# Substitutions in an antibody Fv directed at a sulfurtransferase

The starting design is an antibody Fv modelled against a rhodanese-related sulfurtransferase from Actinomycetes. Its heavy chain (VH) sets basic side chains against an acidic helix, while its light chain (VL) lies across surface loops and the target's C-terminal tail. All structures, and all judgments of whether binding rises, falls or holds, are computed rather than measured.

Target sequence: MTEATITRLLAEARRGLDRLTPADAYVAQQGGALLVDVRREDQRERFGAPPGALPIDLTILEWRLDPTSPWRLPLAVAGLRPVVFCQEGFSSSLAAARLQALGLTGATDIDGGFGAWAAAGLPVADTLPERVF

Starting design: VH: EVQLLESGGGLVQPGGSLRLSCAASGFTISTYDMSWVRQAPGKGLEWVSVIRYRSGKTYYADSVKGRFTISRDNSKNTLYLQMNSLRAEDTAVYYCTTLVVSFELIYLEYWGQGTLVTVSS VL: DIVMTQSPLSLPVTPGEPASISCRSSQSLLGVDGYIYLDWYLQKPGQSPQLLIYLLEYRASGVPDRFSGSGSGTDFTLKISRVEAEDVGVYYCMQSFQYRRTFGQGTKLEIK

Structure prediction before any mutation:
């Protein structure tokens, strides 16, 4: 049976990533890496999120993190190390590869996504009372 | 043009109840956070409540928590504030507000003209 | 709740001169996204409040460039480079860091 095109593209995207286990992502966060939550808001409300993770809708991710974008977040500077995650660890690999193509060479994702993070017993908080622009 | 029009204010006795309405036009209320802010006569602004646009999660000032309920009816494009167990200190002009984000992620904020609630025996 | 403290509470000014209003928060308003969640409002006599400055330093639509905001995570300043008669009203700072927002007490700017 021929491999699905999306499976091949995912494998290609991952070849350039130093994908992190949830435990390694937790350590990277303590060292200044930015966890970036590209899940939908309803997923965050339902399942919670890692403390200190920055929610960014996947549809605007590149524009918010590209240091040359007029829509960039204040933290979007050269040298940013985004560790992207979705629920299961698929779309985040594609997103991390696109961020590397922008010049964020330290960008990667969490192997297994939020699901693996929670299963590893790492910290999870309810949705923050704090706003994110 | 965005417009917010409050109604439902009036005179009510302490311990009474009142429901305020805010009819919105020019946008769909379920796409933006909606808030109530009040101003007692001769006093400053006090934030009262917000309903988050997507989740519907609600937040309240401590002074009204347990007594007031913010809600919305998307089919009528209308925001509500149910006020129970009213006290004299709830006397104020009540404004509804929204935060409207443009395509360029620029904040735009709109306020209604307010509706007066007087709690007096 | 995050307490917002304004000073002065009353600010008489001469037209054409600069004015400055201070605001302090009981905790940092620096978000994880790098924005500082401090907004300024103006309520002109007989009018509803209007947004003047959002996220510390960004002017709302239609706000003249004589208004500017600045500050740190807990100490904030609104400046008016040249006060005009139309600037009369009550100025409020507000933290938008949490969905449970809080206002400062207000600063009444008036022409002396």
């Amino acid at each position: 049976m021929t491999e699905a095109t999306i499976t091949r593209l995912l494998a290609e995207a991952r070849r350039g990533l130093d994908r992190l286990t949830p435990a390694d992502a937790y350590v990277a966060q303590q060292g200044g890496a930015l966890l970036v939550d590209v899940r939908r808001e309803d997923q965050r409300e339902r399942f919670g999120a890692p403390p200190g993770a920055l929610p960014i809708d996947l549809t605007i991710l590149e524009w918010r993190l590209d240091p040359t974008s007029p829509w960039r977040l204040p933290l979007a500077v050269a040298g940013l190390r985004p560790v992207v995650f979705c629920q299961e660890g698929f779309s985040s690999s594609l997103a991390a590869a696109r961020l590397q193509a922008l010049g964020l060479t330290g960008a990667t994702d969490i192997d297994g996504g939020f699901g693996a993070w929670a299963a590893a017993g790492l910290p999870v908080a309810d949705t923050l009372p704090e706003r994110v622009f | 043009e965005v417009q917010l029009l409050e109604s439902g204010g009036g005179l009510v006795q302490p311990g009474g109840s009142l429901r305020l309405s805010c009819a919105a036009s020019g946008f769909t209320i379920s796409t933006y956070d909606m808030s109530w802010v009040r101003q007692a006569p001769g006093k400053g602004l006090e934030w009262v409540s917000v309903i988050r646009y997507r989740s519907g999660k609600t937040y309240y000032a401590d002074s009204v928590k347990g007594r007031f309920t913010i809600s919305r009816d998307n089919s009528k494009n209308t925001l509500y504030l149910q006020m129970n167990s009213l006290r004299a200190e709830d006397t104020a002009v009540y404004y509804c507000t929204t935060l409207v984000v443009s395509f360029e992620l620029i904040y735009l904020e709109y306020w209604g003209q307010g509706t007066l609630v007087t709690v007096s025996s | 709740d995050i307490v917002m403290t304004q000073s002065p509470l009353s600010l008489p000014v001469t037209p054409g001169e600069p004015a400055s209003i201070s605001c302090r928060s009981s905790q940092s308003l620096l978000g994880v996204d790098g924005y500082i969640y401090l907004d300024w409002y103006l309520q002109k006599p007989g009018q509803s409040p209007q947004l003047l400055i959002y996220l510390l330093e960004y002017r709302a639509s239609g706000v003249p460039d004589r208004f500017s905001g600045s500050g740190s995570g807990t100490d904030f300043t609104l400046k008016i480079s040249r006060v005009e008669a139309e600037d009369v009203g009550v100025y409020y700072c507000m933290q938008s860091f949490q969905y449970r927002r809080t206002f400062g007490q207000g600063t009444k700017l008036e022409i002396k």

Numbering is sequential along each chain. Binder residues carry the prefix VH or VL, and unprefixed residues belong to the target. At the outset, VH R52 forms salt bridges with E41 and E45, CDR-H3 touches W71 and F133, CDR-L1 covers L54, L73 and P74, and CDR-L3 runs along P129 to R131.

## VH L105I and VL D33S

VH L105 rests on W71, while VL D33 touches L73 and V132 and hydrogen-bonds to the F133 backbone. Bearing the VH L105I and VL D33S substitutions, the binder is predicted to bind more strongly, and this mutant becomes the running best.

VH I105 reaches R64 as well as W71. VL S33 sits against L54 and L73 and hydrogen-bonds to E130 and the L75 backbone. Elsewhere, VH D33 gains a salt bridge with R131. A small, neutral serine plausibly suits the neighbourhood of E130 better than a carboxylate, though either substitution may contribute.

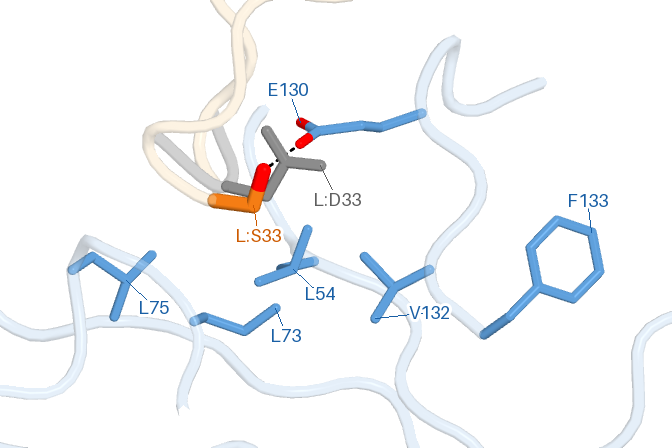
VL D33S, with the old side chain gray, the new one orange, and target residues including L54, L73, L75 and E130 blue. These views use one predicted model apiece and draw its polar contacts as dashes; some don't hold up in repeat predictions, and the text doesn't count them.

## VH I105D and VL V32I

VH I105 contacts R64 and W71. VL V32 lies against L54, its backbone hydrogen-bonded to E130. With VH I105D and VL V32I, the predicted affinity stays about where it was, and the running best is retained.

The aspartate makes no lasting contact, whereas the isoleucine adds G52. A loss and a gain may cancel, or both may be minor.

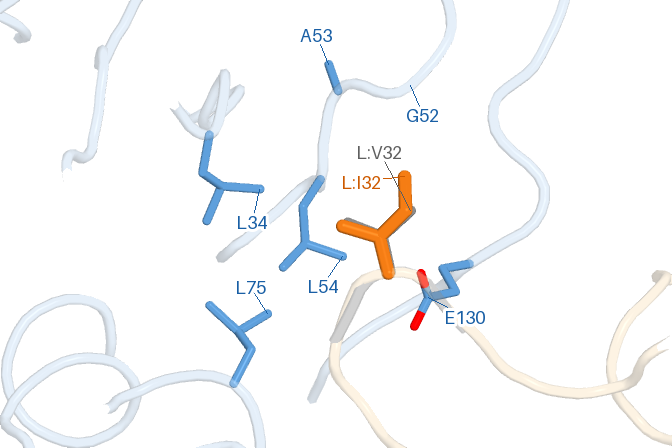
VL V32I beside target G52, L54 and E130.

## VL V32M and VL G34D

VL V32 touches L54 and E130, and VL G34 grazes P74 and L75. Swapped into the running best, VL V32M and VL G34D impair predicted binding and are discarded.

Methionine adds G52, and aspartate presses against P74 and L75, so the contacts alone do not explain the decline. The loop may need the backbone freedom of glycine, or the flexible methionine may be costly to immobilize.

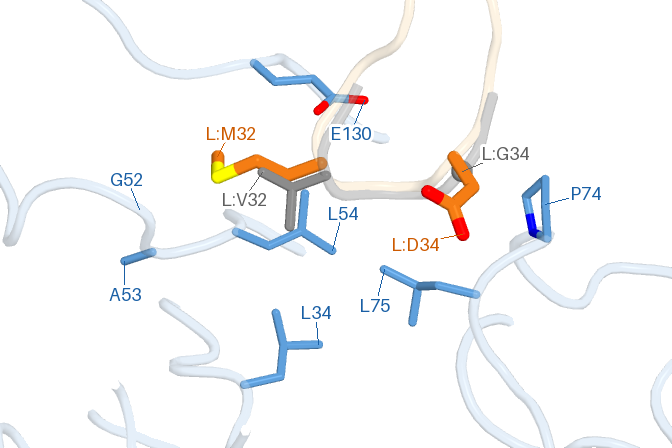
VL V32M and VL G34D with target G52, L54, P74 and L75.

## VH Y107R, VL G31F, VL Y35N and VL Y99G

VH Y107 and VL G31 only brush F133 and E130, respectively. VL Y35 hydrogen-bonds to R64 and covers L73 and P74, and VL Y99 leans on R131. Bearing all four substitutions, the binder is expected to bind far less strongly, so none is kept.

The mutant cannot be placed reliably on the target. Removing three aromatic rings and adding bulk at a glycine could each contribute.

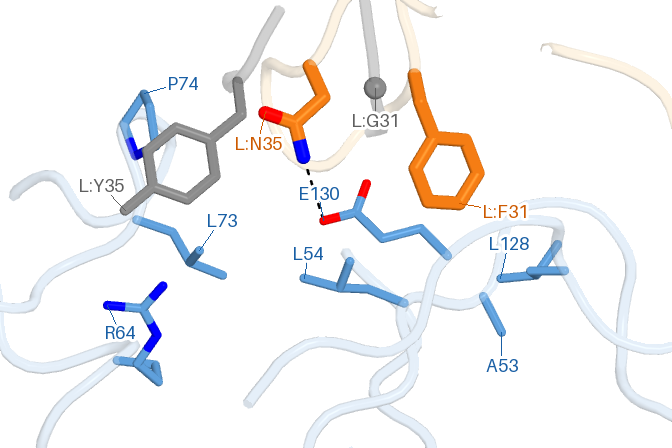
VL Y35N and VL G31F with target R64, L73, P74 and E130.

## VL G31L and VL S33R

VL G31 lies at the edge of E130, while VL S33 fits against L54 and L73 and bonds to L75 and E130. With VL G31L and VL S33R, the computed affinity falls sharply, and the running best stands.

No dependable binding geometry emerges. Both substitutions enlarge small residues, which suggests that this stretch of CDR-L1 has little spare room.

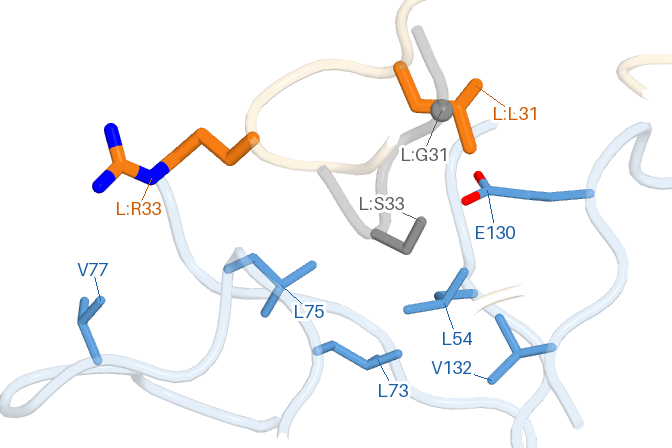
VL S33R and VL G31L laid onto the earlier design's pose, near target L54, L73, L75 and E130.

## VH R54N and VH F103N

VH R54 skims R40 and E41, and VH F103 rests on W63. Introduced into the running best, VH R54N and VH F103N scarcely alter predicted binding and are not carried forward.

VH N54 contacts E41 and D42, and VH S55 gains E45, but VH N103 has no steady partner. Closer contact with the acidic helix may offset the lost ring.

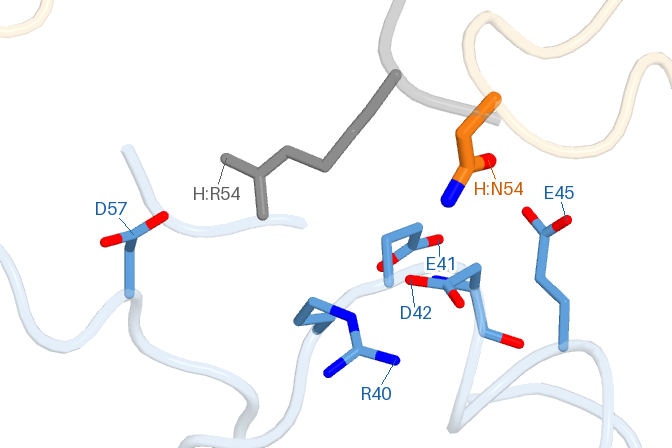
VH R54N with target R40, E41, D42 and E45.

## VH Y53L and VL R101F

Neither VH Y53 nor VL R101 touches the target consistently. Bearing VH Y53L and VL R101F, the binder is predicted to bind much less strongly, and the mutant is dropped.

The new residues make no steady contact either, yet the Fv shifts. VH D33 loses its salt bridge with R131, and VH I105 leaves R64 and W71. The effect is probably indirect, through loop shape or packing between VH and VL.

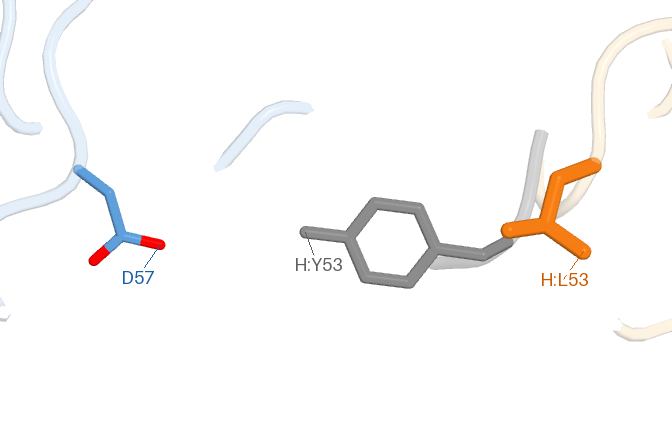
VH Y53L with target D57.

## VL V32R and VL Y35E

VL V32 lies on L54, and VL Y35 spans R64, L73 and P74. With VL V32R and VL Y35E, the modelled affinity drops steeply, leaving the running best in place.

The mutant's position on the target is uncertain. Both substitutions bring charge to a largely nonpolar surface, where shedding water would probably be costly.

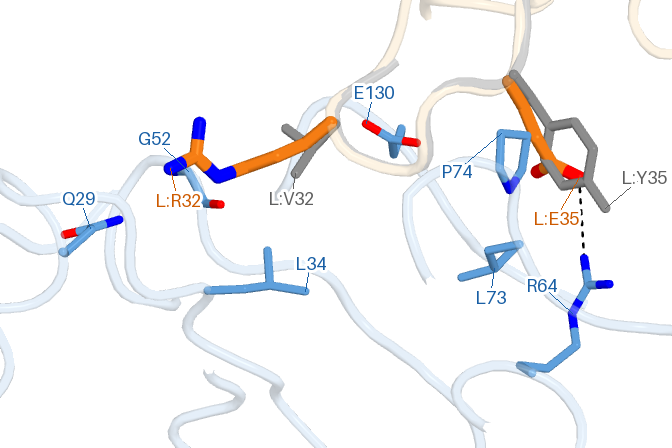
VL V32R and VL Y35E with target G52, R64, L73, P74 and E130.

## VH I105L, VL S33Y, VL Y35F and VL Y99R

VH I105 touches R64 and W71, VL S33 bonds to L75 and E130, VL Y35 bonds to R64, and VL Y99 contacts R131. Swapped into the running best, these four substitutions severely impair predicted binding and are set aside.

No trustworthy complex results. Tyrosine may crowd the serine's site, phenylalanine lacks a hydrogen-bonding hydroxyl, and arginine may repel R131, but these effects cannot be separated.

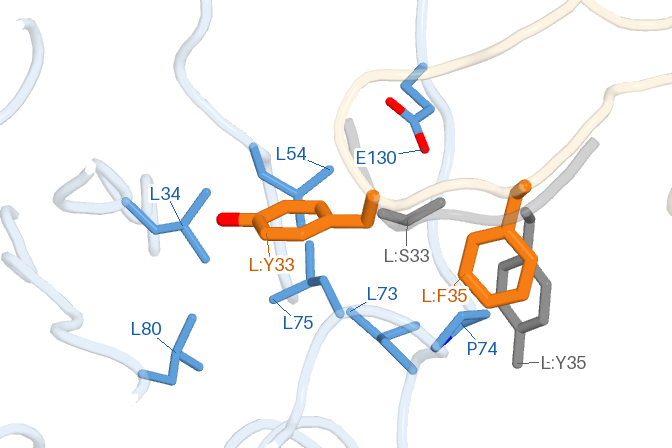
VL S33Y and VL Y35F laid onto the earlier design's pose, near target L54, L73, P74 and E130.

## VH K57R, VL V32I, VL S96E and VL F97L

VH K57 grazes E45, VL V32 contacts L54 and E130, VL S96 has no steady partner, and VL F97 brushes P129. Bearing these four substitutions, the binder is expected to bind more strongly and becomes the running best.

VL E96 forms a salt bridge with R131, and VL I32 adds G52. VH R57 and VL L97 make little contact, and VH I105 loses W71. The new charge pair is the likeliest source of the gain, although no mutant isolates it.

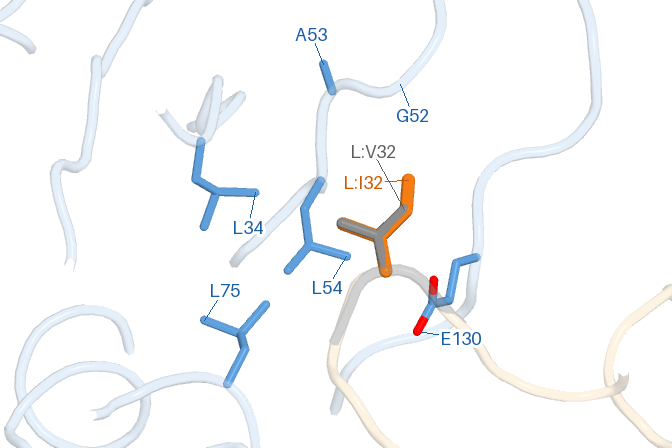
VL V32I with target G52, A53, L54 and E130.

## VH R52K and VL R101T

VH R52 pairs with E41 and E45, while VL R101 now sits near the like-charged R131. With VH R52K and VL R101T, the predicted affinity rises, and both substitutions join the running best.

VH K52 keeps only the E41 salt bridge and itself approaches R131, while VH R57 gains a hydrogen bond to the E45 backbone. VL T101 makes no steady contact. Threonine may relieve repulsion near R131 without the bulk of the phenylalanine tried earlier, but the lysine could share the credit.

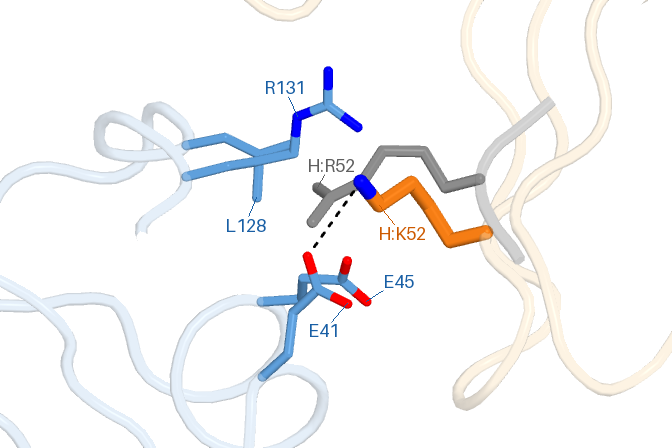
VH R52K with target E41, E45, L128 and R131.

## VH R54N and VH S102T

VH R54 lies near the positive R40, and VH S102 just reaches R64. Placed in the running best, VH R54N and VH S102T leave computed binding essentially unchanged and are not adopted.

The asparagine has no lasting contact, and the threonine only grazes R64. Any repulsion from R40 is apparently minor.

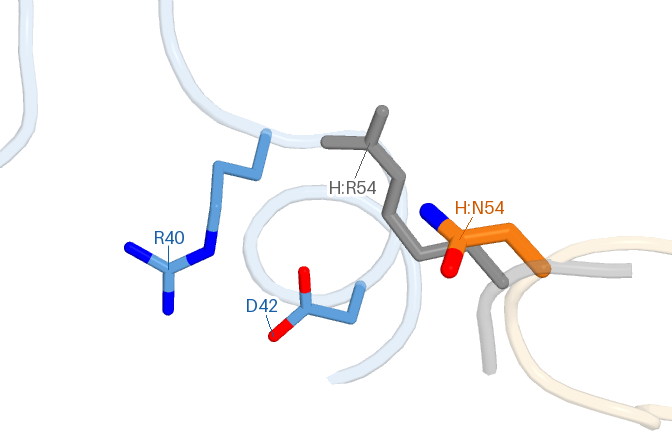
VH R54N with target R40 and D42.

## VH R54K and VH F103D

VH R54 neighbours R40. VH F103 by now nestles against I60, W63 and W71, with its backbone bonded to R64. Bearing VH R54K and VH F103D, the binder is predicted to bind far less strongly, so the running best stays.

The lysine skims R40 and D42, the aspartate holds none of the ring's contacts, and VH E104 loses W71. Charge probably suits this hydrophobic patch poorly. The asparagine tolerated earlier is neutral, and it replaces a ring that at that stage touches only W63.

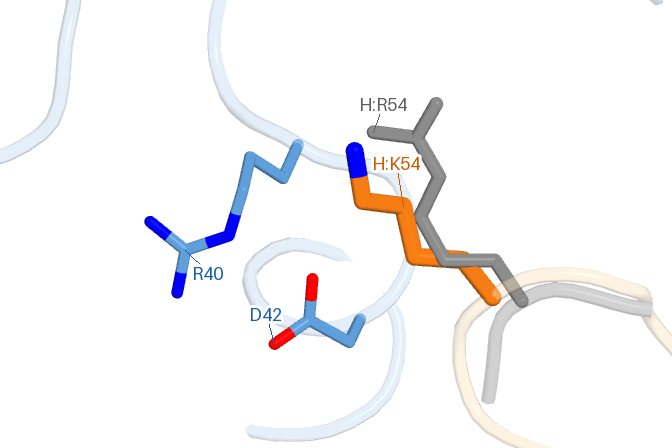
VH R54K with target R40 and D42.

## VH K52D and VL G34S

VH K52 pairs with E41 close to R131, and VL G34 lightly touches P74 and L75. With VH K52D and VL G34S, the expected affinity falls, and neither is kept.

VH D52 gains a salt bridge with R131 but faces the like-charged E41, and VH R57 loses its bond to E45. VL S34 presses on P74 and L75. The charge reversal may loosen the hold on the acidic helix, though replacing this glycine also accompanies an earlier decline.

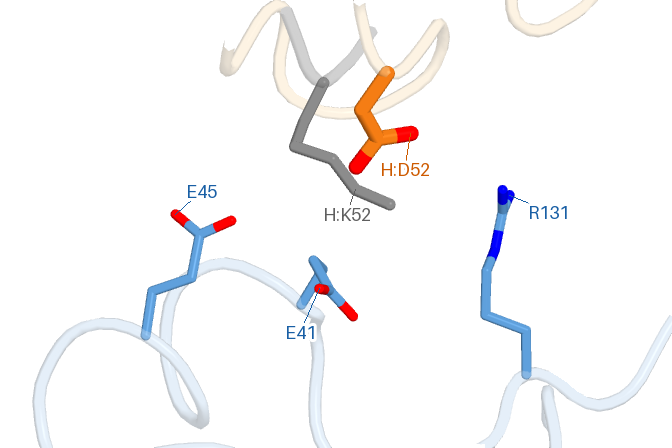
VH K52D with target E41, E45 and R131.

## VH F103E and VL Y37N

VH F103 occupies the I60, W63 and W71 patch, while VL Y37 hydrogen-bonds to E130 and the R131 backbone. Swapped into the running best, VH F103E and VL Y37N greatly impair modelled binding and are rejected.

The Fv shifts, placing VH E103 against the acidic D57 and breaking the salt bridge between VH D33 and R131. VL N37 merely brushes F133. Two anchors are probably lost at once.

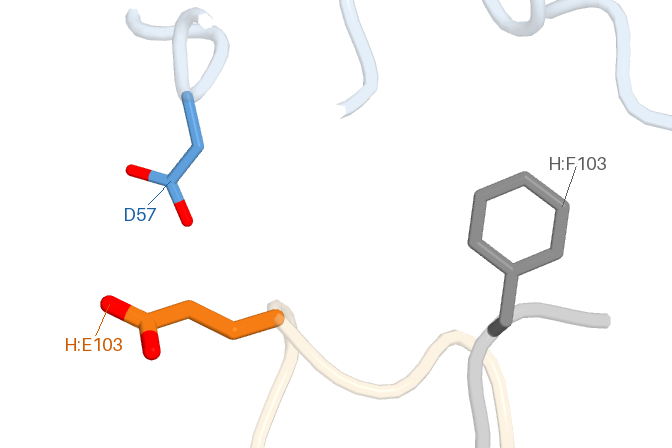
VH F103E near target D57, with the old binder laid onto the new pose.

## VH D33I and VH F103Y

VH D33 pairs with R131 near E41, and VH F103 contacts I60, W63, R64 and W71. Bearing VH D33I and VH F103Y, the binder is predicted to bind much less strongly, and the running best is unchanged.

Isoleucine touches R131 but cannot balance its charge, and tyrosine only grazes I60. The lost salt bridge, a hydroxyl ill suited to the patch, or both may be responsible.

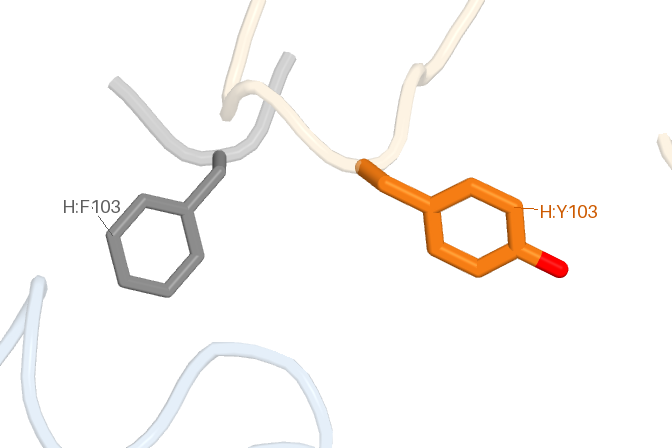
VH F103Y, with no target residue close enough to be drawn.

## The resulting design

The best design overall carries R52K, K57R and L105I in VH, and V32I, D33S, S96E, F97L and R101T in VL. It is predicted to bind far better than the starting design, and its interface is modelled with confidence.

Final design: VH: EVQLLESGGGLVQPGGSLRLSCAASGFTISTYDMSWVRQAPGKGLEWVSVIKYRSGRTYYADSVKGRFTISRDNSKNTLYLQMNSLRAEDTAVYYCTTLVVSFEIIYLEYWGQGTLVTVSS VL: DIVMTQSPLSLPVTPGEPASISCRSSQSLLGISGYIYLDWYLQKPGQSPQLLIYLLEYRASGVPDRFSGSGSGTDFTLKISRVEAEDVGVYYCMQELQYRTTFGQGTKLEIK

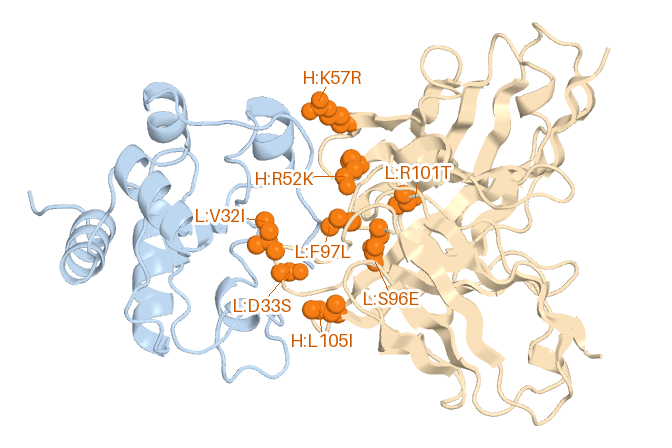
The whole final complex, with the target pale blue, the binder pale orange and side chains that differ from the start as orange spheres.

## What this target wants from a binder

The predictions favor matching charge locally: carboxylates at VH 33 and VL 96 for R131, and basic residues at VH 52 and VH 57 for E41 and E45. They also favor a small, neutral residue at VL 101 and, in the final interface, phenylalanine at VH 103 against I60, W63 and W71.

In CDR-L1, the favored pattern is a branched hydrophobic residue at VL 32 on L54, serine at VL 33 for hydrogen bonds to L75 and E130, tyrosine at VL 35 over L73 and P74, and tyrosine at VL 37 along the tail.

Because every mutant combines substitutions, these preferences remain inferences. The predictions argue against enlarging VL G31, VL S33 or VL G34, putting charge on the nonpolar patches, and removing the acidic partners of R131. They also counsel care at VH 53 and VL 101, where substitutions can shift the Fv without making any steady contact with the target.